# Design review: a nanobody against toxin RelE2

The site on toxin RelE2 from Caulobacterales posed a problem of mixed chemistry. Its strands exposed valine, leucine and tyrosine side chains close to a cluster of arginines, while the adjoining loops presented threonine hydroxyls and an aspartate. A binder had to cover the nonpolar surface while supplying partners for the charged and polar groups that it shielded from water.

Target sequence: MAQVVWTWRALADLTAIRDYIGQFSPLAAQRMALRLKTAADSLAEYPERGRLATATLRELVVVPPYVIRYYVADGLVHIVRIRHAARL

Starting nanobody (VHH) sequence: EVQVVESGGGLVQPGGSLRLSCAASGFTSSIDDLSMAWYRQAPGNQHERVAIIYANGYIVYPDSVKGRFTISRDNAKNTGYLQMNSLKSEDTAVYYCARTVLDDDVDDLEMYWGQGTQVTVSS

Folding the sequences together gives this model.
């Protein structure tokens, strides 16, 4: 089982998403943050299940509208960004 | 452009110590500095990674240097260090610092390293 670690930038992304949704619904914000964290942490069991997004990055697309970008190195899954899918 | 400059190499006797520095510049707001690694190459040998530190503080050393080499970072200065203690003749090599970054403008990982700094361990 791989260990999942979050970069500072990825944690900031999660916080920003929670804060944005929280302006409209604190319960929806909490639910989305949990869905994103749970989806990212699930990569511990099958790190390569995300599709290749670039030569080195993979992405997990199971929590619309958000995309979780990550890479695998040294037995770790590095969560590096969470992006809204409409952003290019 | 991201630039990496290694320094701190030199000639030292067996059992001695050196501290290498890895200064980086050219980071824009679109660039996230994800890891710093030290590699070495002696003539006739392949490159060997001797230390890596990830942005979250996780560190890896191979057995060949574990307990003797210590990697660290000063994020405020975009500078990292490799403290090398108990140096042996087999540590003689050119040492390179590599930075792996995520650039939001290209949306991919990129690696930058400098021209290296020579470490010679000789009696």

All structures and binding effects described here were model predictions, and experiments might show something different. Residues are numbered sequentially along each chain, without an antibody numbering scheme, and every substitution was made in the binder.

In the starting design, CDR3 set Asp104 and Asp107 against target arginines, and Leu102 and Leu109 against the neighboring nonpolar surface. CDR2 lay over target Val5, Asp74, Leu76 and His78. Framework Arg49 paired with target Asp74, and CDR1 Asp32 with target Arg9.

## 1. p.Val60Asn

The predicted binding outlook for p.Val60Asn was neutral. Val60 in CDR2 had rested against target Asp74, and asparagine did the same, with no hydrogen bond from its amide. Binder Asp107 picked up a salt bridge to target Arg83 without evident benefit. The starting design remained the best design so far.

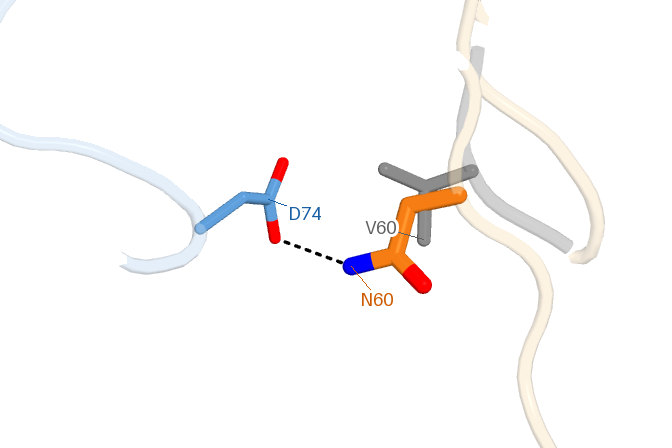
The p.Val60Asn substitution beside target Asp74, with the old side chain in gray, the new one in orange and the target in blue. Dashes in these pictures mark polar contacts in a single prediction; the text follows the consensus of the predictions, so the two can differ.

## 2. p.Leu34Asn/p.Val60Gly/p.Asp108Glu

The next variant, p.Leu34Asn/p.Val60Gly/p.Asp108Glu, was predicted to bind more tightly than the best design so far. In CDR1, Leu34 had grazed target Thr7, Tyr71 and Val80, whereas Asn34 made no lasting contact. Gly60 gave up the packing against target Asp74. In CDR3, Glu108 kept the aspartate's hydrogen bonds to target Thr54 and Thr56, added packing against target Ala55, and bonded to the target backbone at Ala55 and Thr56.

Elsewhere, binder Tyr54, Asp104 and Asp107 gained contacts, while binder Asp32 lost hold of target Arg9. Glutamate's longer reach was a plausible cause of the gain, but this variant alone could not apportion credit. All three substitutions were carried forward.

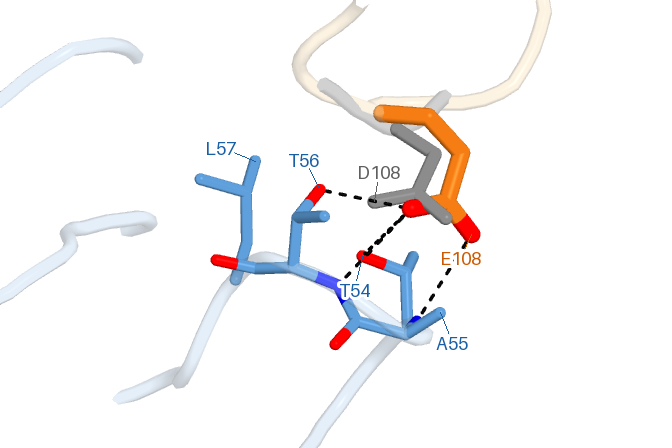
The p.Asp108Glu substitution with target Thr54, Ala55, Thr56 and Leu57.

## 3. p.Ala55Lys

Set against the best design so far, p.Ala55Lys was far inferior in predicted binding. The small CDR2 alanine had packed against target Thr7, and with lysine the model found no reliable binding arrangement. A long, flexible cation may have been poorly suited to a spot near target Arg9, although no contacts were available to confirm this. Alanine stayed.

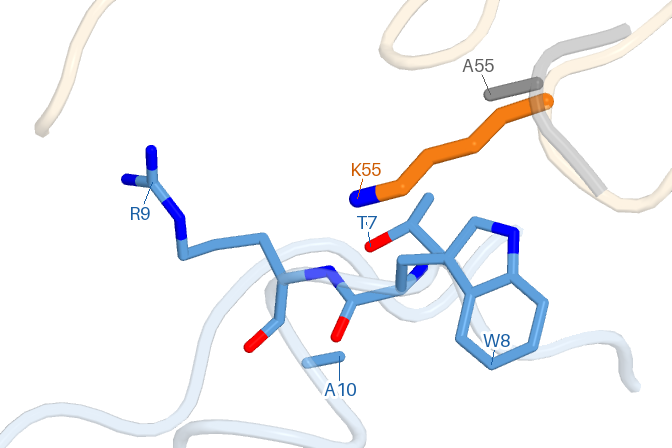
The p.Ala55Lys variant laid onto the earlier design's pose, near target Thr7, Trp8, Arg9 and Ala10.

## 4. p.Asp104Arg

In the model, p.Asp104Arg strongly disfavored complex formation. Asp104 in CDR3 had formed salt bridges with target Arg9 and Arg81 and a backbone hydrogen bond to target Arg83. The arginine variant could not be placed on the target with any certainty. Reversing the charge probably turned attraction into repulsion within the arginine cluster, and Asp104 was retained.

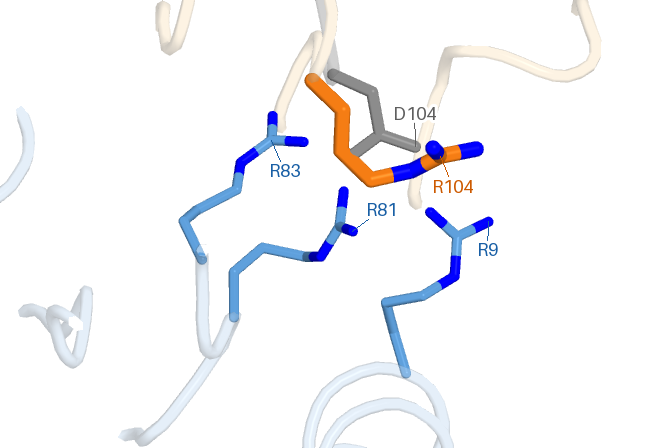
The p.Asp104Arg variant overlaid on the earlier design's pose, with target Arg9, Arg81 and Arg83.

## 5. p.Tyr54Asp

For p.Tyr54Asp, the computed binding verdict was strongly unfavorable. Tyr54 in CDR2 had hydrogen-bonded to target Asp74 and packed against target Asp74, Leu76 and His78. No well-defined complex emerged with aspartate. Losing both the ring and its hydrogen-bond donor was the likely cause, perhaps compounded by placing one carboxylate near another. Tyrosine was kept.

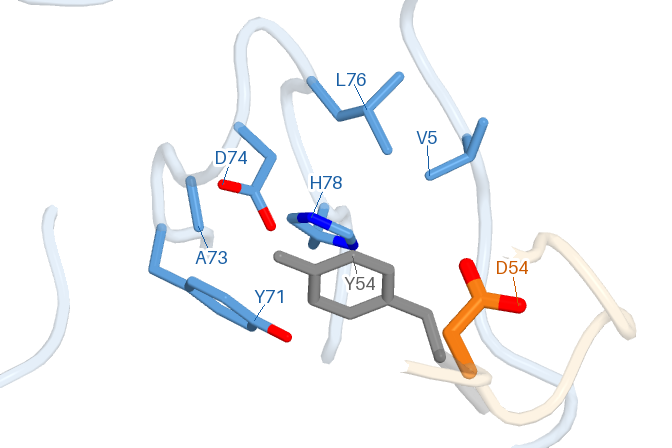
The p.Tyr54Asp variant laid onto the earlier design's pose, among target residues including Asp74, Leu76 and His78.

## 6. p.Ala55Tyr

The predicted affinity of p.Ala55Tyr rose above that of the best design so far. Where alanine had touched only target Thr7, tyrosine packed against target Trp6, Thr7 and His78 and hydrogen-bonded to the histidine. A rigid ring with a polar tip apparently spanned surface that a methyl group could not reach.

Binder Asp32 also regained its salt bridge to target Arg9, binder Asn34 bonded to target Tyr71, and binder Asp107 packed against target Arg69. Tyr55 was carried forward.

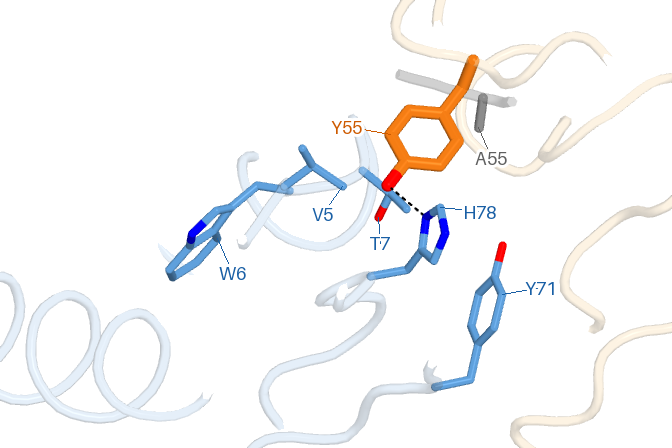
The p.Ala55Tyr substitution with target Val5, Trp6, Thr7, Tyr71 and His78.

## 7. p.Glu108Asp

The predicted binding outlook for p.Glu108Asp was negative. The shorter acid preserved the hydrogen bonds to the target's Thr54 to Thr56 loop but no longer packed against Thr54, and binder Asp107 lost its packing against target Arg69. Because the charge was unchanged, this single reversal suggested that glutamate's extra methylene improved the fit and had contributed to the gain in variant 2. Glu108 stayed.

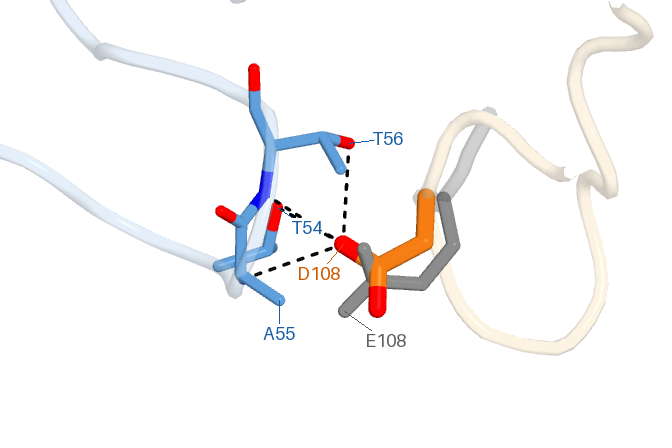
The p.Glu108Asp substitution beside target Thr54, Ala55 and Thr56.

## 8. p.Gly60Val

With p.Gly60Val, the nanobody was predicted to bind about as tightly as the best design so far. Valine restored the contact with target Asp74 that glycine lacked. Binder Asp33 engaged target Trp8 and Arg9, while binder Asp32, Asn34 and Asp107 each gave up some contact. Together with variant 1, this implied that the side chain at binder position 60 mattered little. Glycine remained.

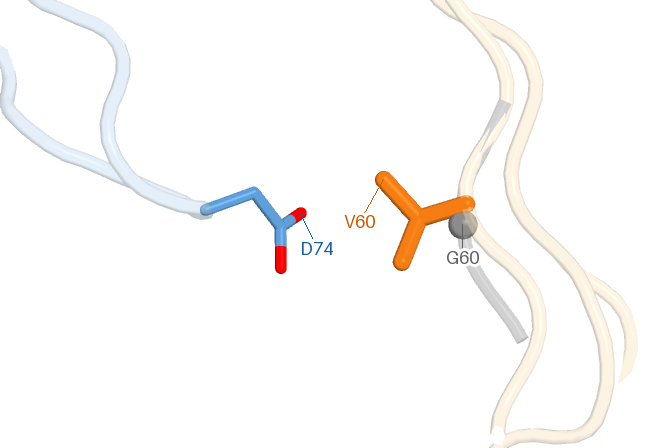
The p.Gly60Val substitution next to target Asp74.

## 9. p.Tyr55Phe

Compared with the best design so far, p.Tyr55Phe showed inferior modelled binding. Removing the hydroxyl eliminated the hydrogen bond to target His78, and the ring also left its place against target Trp6, Thr7 and His78, merely brushing Trp8. New contacts from binder Asn56 to target Val5 and from binder Tyr58 to target Gln3 did not compensate. The hydroxyl seemed to hold the ring in position, and Tyr55 was retained.

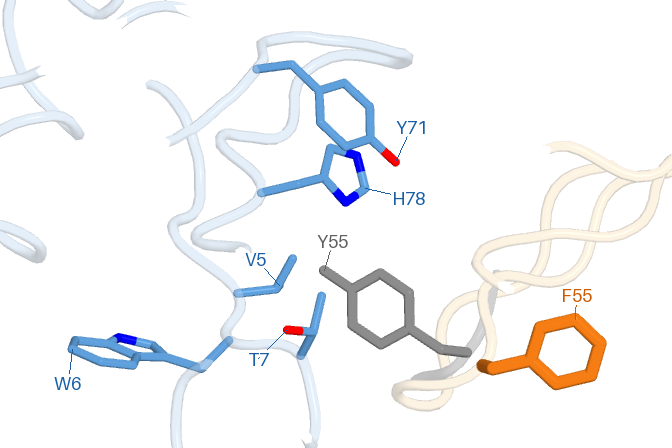
The p.Tyr55Phe substitution with target Val5, Trp6, Thr7, Tyr71 and His78.

## 10. p.Tyr54Ile

The p.Tyr54Ile substitution was expected to disfavor complex formation severely. Isoleucine packed against target Leu76 and His78 but lost both the hydrogen bond and the packing with target Asp74. The bond from binder Asn34 to target Tyr71 also disappeared. Nonpolar bulk alone appeared insufficient where the target offered a carboxylate as well, and the substitution was dropped.

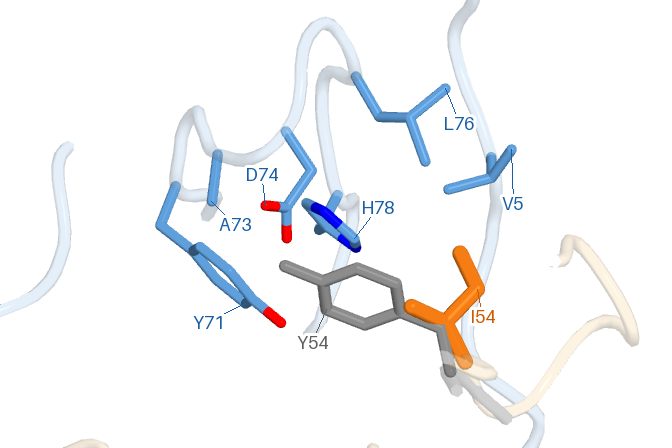
The p.Tyr54Ile substitution among target residues including Asp74, Leu76 and His78.

## 11. p.Tyr54Gln

For p.Tyr54Gln, the predicted effect on binding was highly unfavorable. Glutamine can donate hydrogen bonds, yet it made none to target Asp74 and only skimmed target Leu76 and His78. Binder Asn34 and Asp107 lost contacts too. A flexible amide probably could not replace a flat ring that both filled space and held its donor in place. Tyr54 stayed.

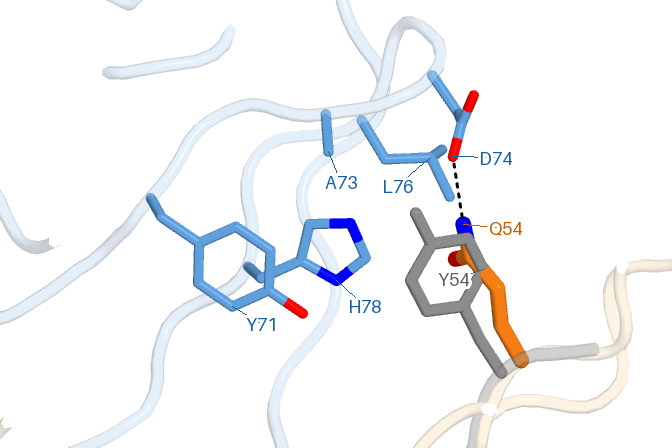
The p.Tyr54Gln substitution with target Tyr71, Ala73, Asp74, Leu76 and His78.

## 12. p.Asp107Asn

The computed affinity of p.Asp107Asn fell below that of the best design so far. Asp107 in CDR3 had formed salt bridges with target Arg69, Arg81 and Arg83. Asparagine kept the backbone hydrogen bond to target Thr54 but offered the arginines only a hydrogen bond to Arg69. Nearby, binder Asp104 traded target Arg9 for Arg83 as a salt-bridge partner, and binder Leu102 traded target Arg81 for Leu57.

Since the amide and the acid are nearly the same size, the missing charge was the likely cause. Aspartate was kept.

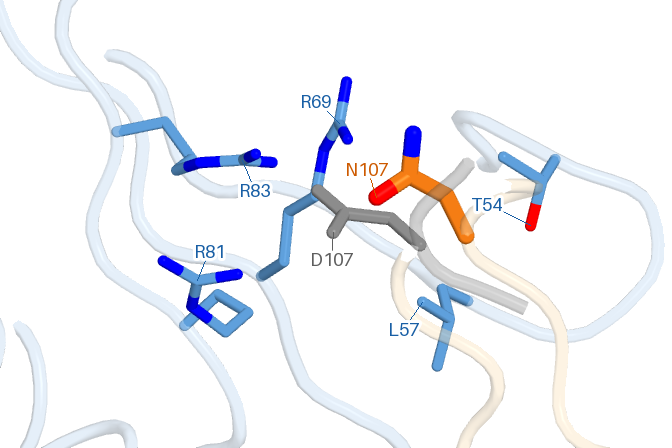
The p.Asp107Asn substitution with target Thr54, Leu57, Arg69, Arg81 and Arg83.

## 13. p.Tyr54His

The modelled binding outlook for p.Tyr54His was negative. Histidine preserved the hydrogen bond to target Asp74 and packed against target Leu76 and His78, but no longer against Asp74 itself. Neighboring binder Tyr55 lost its contacts with target His78 and touched target Trp8.

An aromatic ring bearing a donor may explain why histidine cost less than aspartate, isoleucine or glutamine, and the effect on Tyr55 suggested that the adjacent rings depended on each other. Tyr54 was retained.

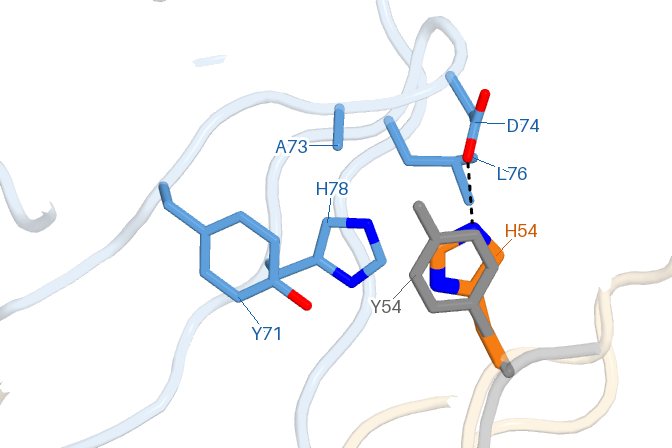
The p.Tyr54His substitution beside target Tyr71, Ala73, Asp74, Leu76 and His78.

## 14. p.Asn34Leu

The p.Asn34Leu variant was predicted to be a tighter binder than the best design so far. Asn34 had both hydrogen-bonded to and packed against target Tyr71, and leucine, the starting residue, kept only the packing. Binder Asp32 gained packing against target Arg9, while binder Asp107 lost it against target Arg69.

Burying an amide costs hydration that a hydrogen bond may not repay, so a nonpolar side chain plausibly suited the surface near target Tyr71 and Val80 better. Leu34 was carried forward.

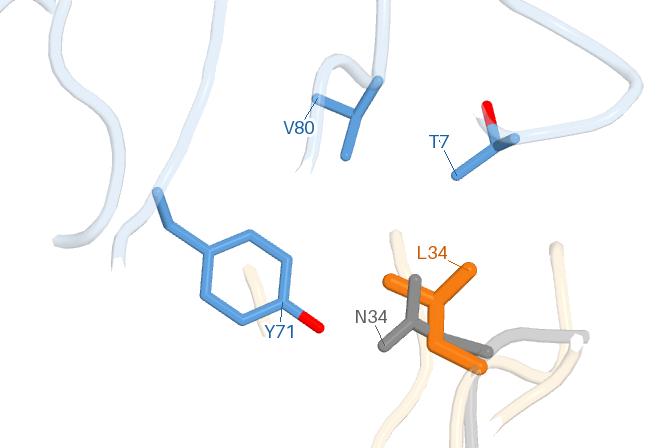
The p.Asn34Leu substitution with target Thr7, Tyr71 and Val80.

## 15. p.Leu109Met

Set against the best design so far, p.Leu109Met was far inferior in computed binding. Leu109 in CDR3 had nestled against target Thr56, Leu57 and Tyr71. Methionine kept the backbone hydrogen bond to Thr56 and the packing with Thr56 and Tyr71, but lost Leu57. Leucine's branched shape may have fitted this patch more closely, though the modest change in contacts did not fully explain so large a penalty. Leucine stayed.

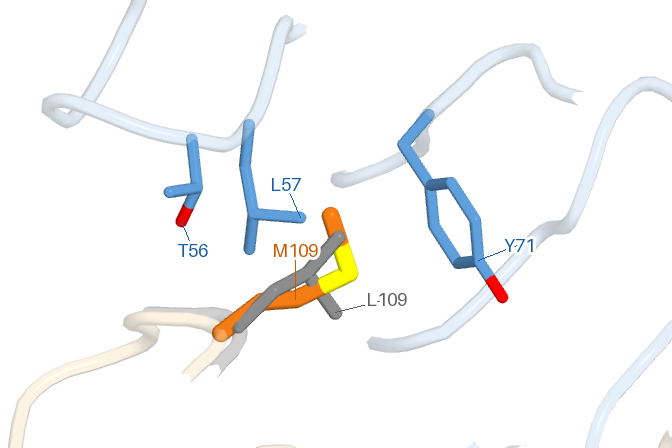
The p.Leu109Met substitution beside target Thr56, Leu57 and Tyr71.

## 16. p.Leu109Asp

In the predictions, p.Leu109Asp heavily disfavored complex formation. The leucine's packing against target Thr56, Leu57 and Tyr71 gave way to a complex with no dependable geometry. Aspartate presumably removed the close nonpolar fit and put a charge where it would be costly to bury. The preference for acids at nearby CDR3 positions did not extend here, and Leu109 was kept.

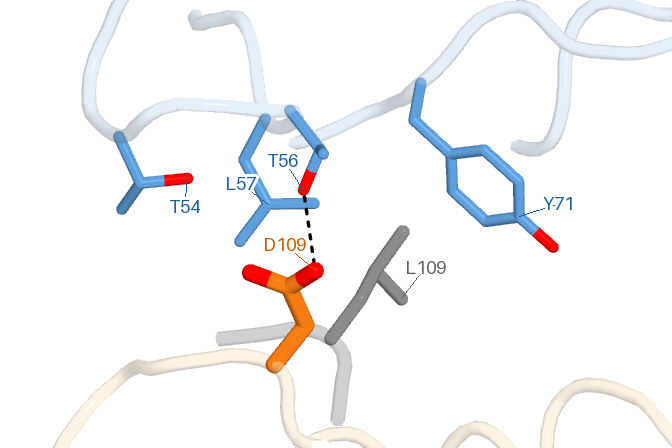
The p.Leu109Asp variant overlaid on the earlier design's pose, with target Thr54, Thr56, Leu57 and Tyr71.

## 17. p.Ser29Glu

For p.Ser29Glu, the computed binding verdict was neutral. Serine and glutamate at this CDR1 position both used their backbone to hydrogen-bond to target Arg9, and the new carboxylate formed no salt bridge. Extra negative charge seemed to bring nothing without a partner, even against an arginine-rich site. Ser29 remained.

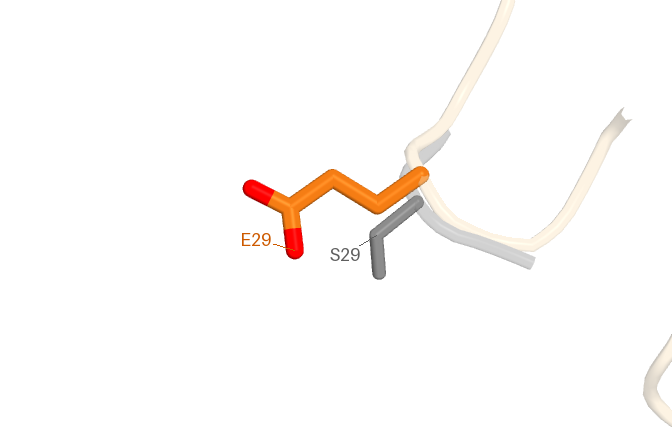
The p.Ser29Glu substitution, with no target residue close enough to be drawn.

## 18. p.Ile52Asn/p.Asp107Ser/p.Glu108Tyr

The predicted affinity of p.Ile52Asn/p.Asp107Ser/p.Glu108Tyr sank far below that of the best design so far. Ile52 in CDR2 had made only glancing contact with target Asp74. Binder Asp107 had paired with target Arg69 and Arg83, and binder Glu108 had gripped the target's Thr54 to Thr56 loop. The variant yielded no credible binding mode.

A penalty for removing both acids was consistent with variants 7 and 12, but the individual effects could not be separated. None of the substitutions was kept.

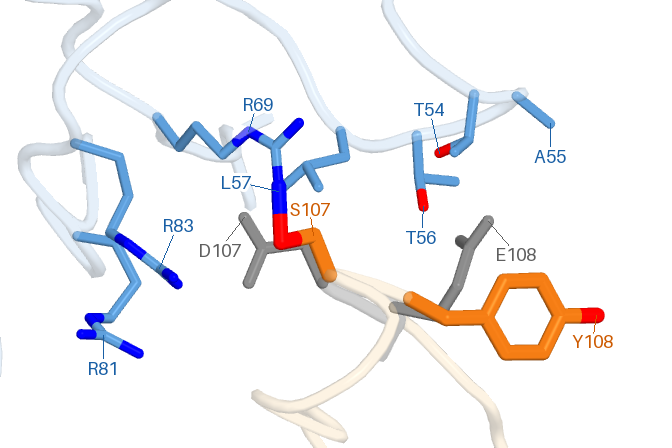
The p.Asp107Ser/p.Glu108Tyr substitutions with target Thr54 to Leu57, Arg69, Arg81 and Arg83.

## 19. p.Tyr58Arg

The predicted binding outlook for p.Tyr58Arg was negative. Tyr58 in CDR2 had hydrogen-bonded to target Gln3 and lain across target Gln3, Val5 and Leu76, whereas arginine touched only Leu76. A broad ring probably covered this largely nonpolar strand surface better than a flexible, charged chain. Tyrosine was retained.

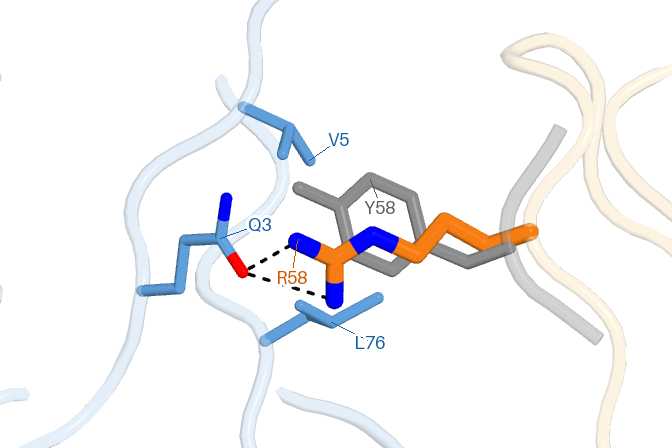
The p.Tyr58Arg substitution with target Gln3, Val5 and Leu76.

## The final design and what the target favored

The best design overall was variant 14, which differed from the start by p.Ala55Tyr/p.Val60Gly/p.Asp108Glu. It was predicted to bind far better than the starting design, and its interface was modelled with confidence.

Final sequence: EVQVVESGGGLVQPGGSLRLSCAASGFTSSIDDLSMAWYRQAPGNQHERVAIIYYNGYIGYPDSVKGRFTISRDNAKNTGYLQMNSLKSEDTAVYYCARTVLDDDVDELEMYWGQGTQVTVSS

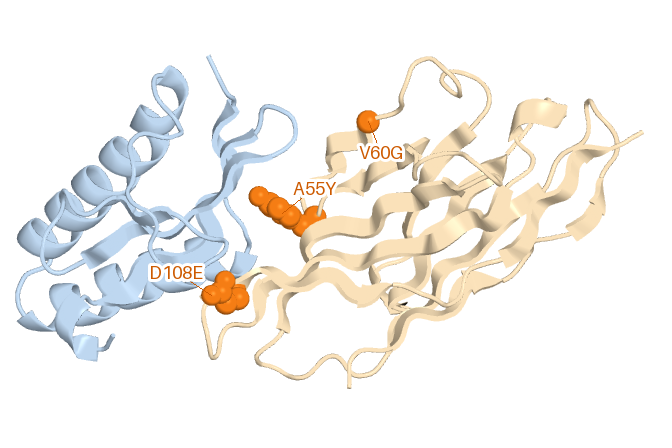
The whole final complex, with the target in pale blue, the binder in pale orange and the side chains that differ from the start as orange spheres.

In CDR3, the predictions favored acids with specific partners: Asp104 and Asp107 against the target's arginines, and the longer Glu108 against its threonine loop. They also favored leucine at binder positions 109 and 34, both against target Tyr71. In CDR2, they favored tyrosines that combined packing with a hydrogen bond: Tyr54 to target Asp74, Tyr55 to target His78 and Tyr58 to target Gln3. Binder positions 29 and 60 tolerated the substitutions tried. Binder Asp32, Arg49 and Leu102 contacted the target but were never varied, so their importance remained untested.

The predictions argued against positive charge at binder positions 55, 58 and 104, against neutralizing Asp107 or shortening Glu108, and against replacing Tyr54 or Leu109. Even conservative changes, such as phenylalanine at 55 or methionine at 109, weakened predicted binding, which suggested that this target required a match in shape and polar groups as well as in charge.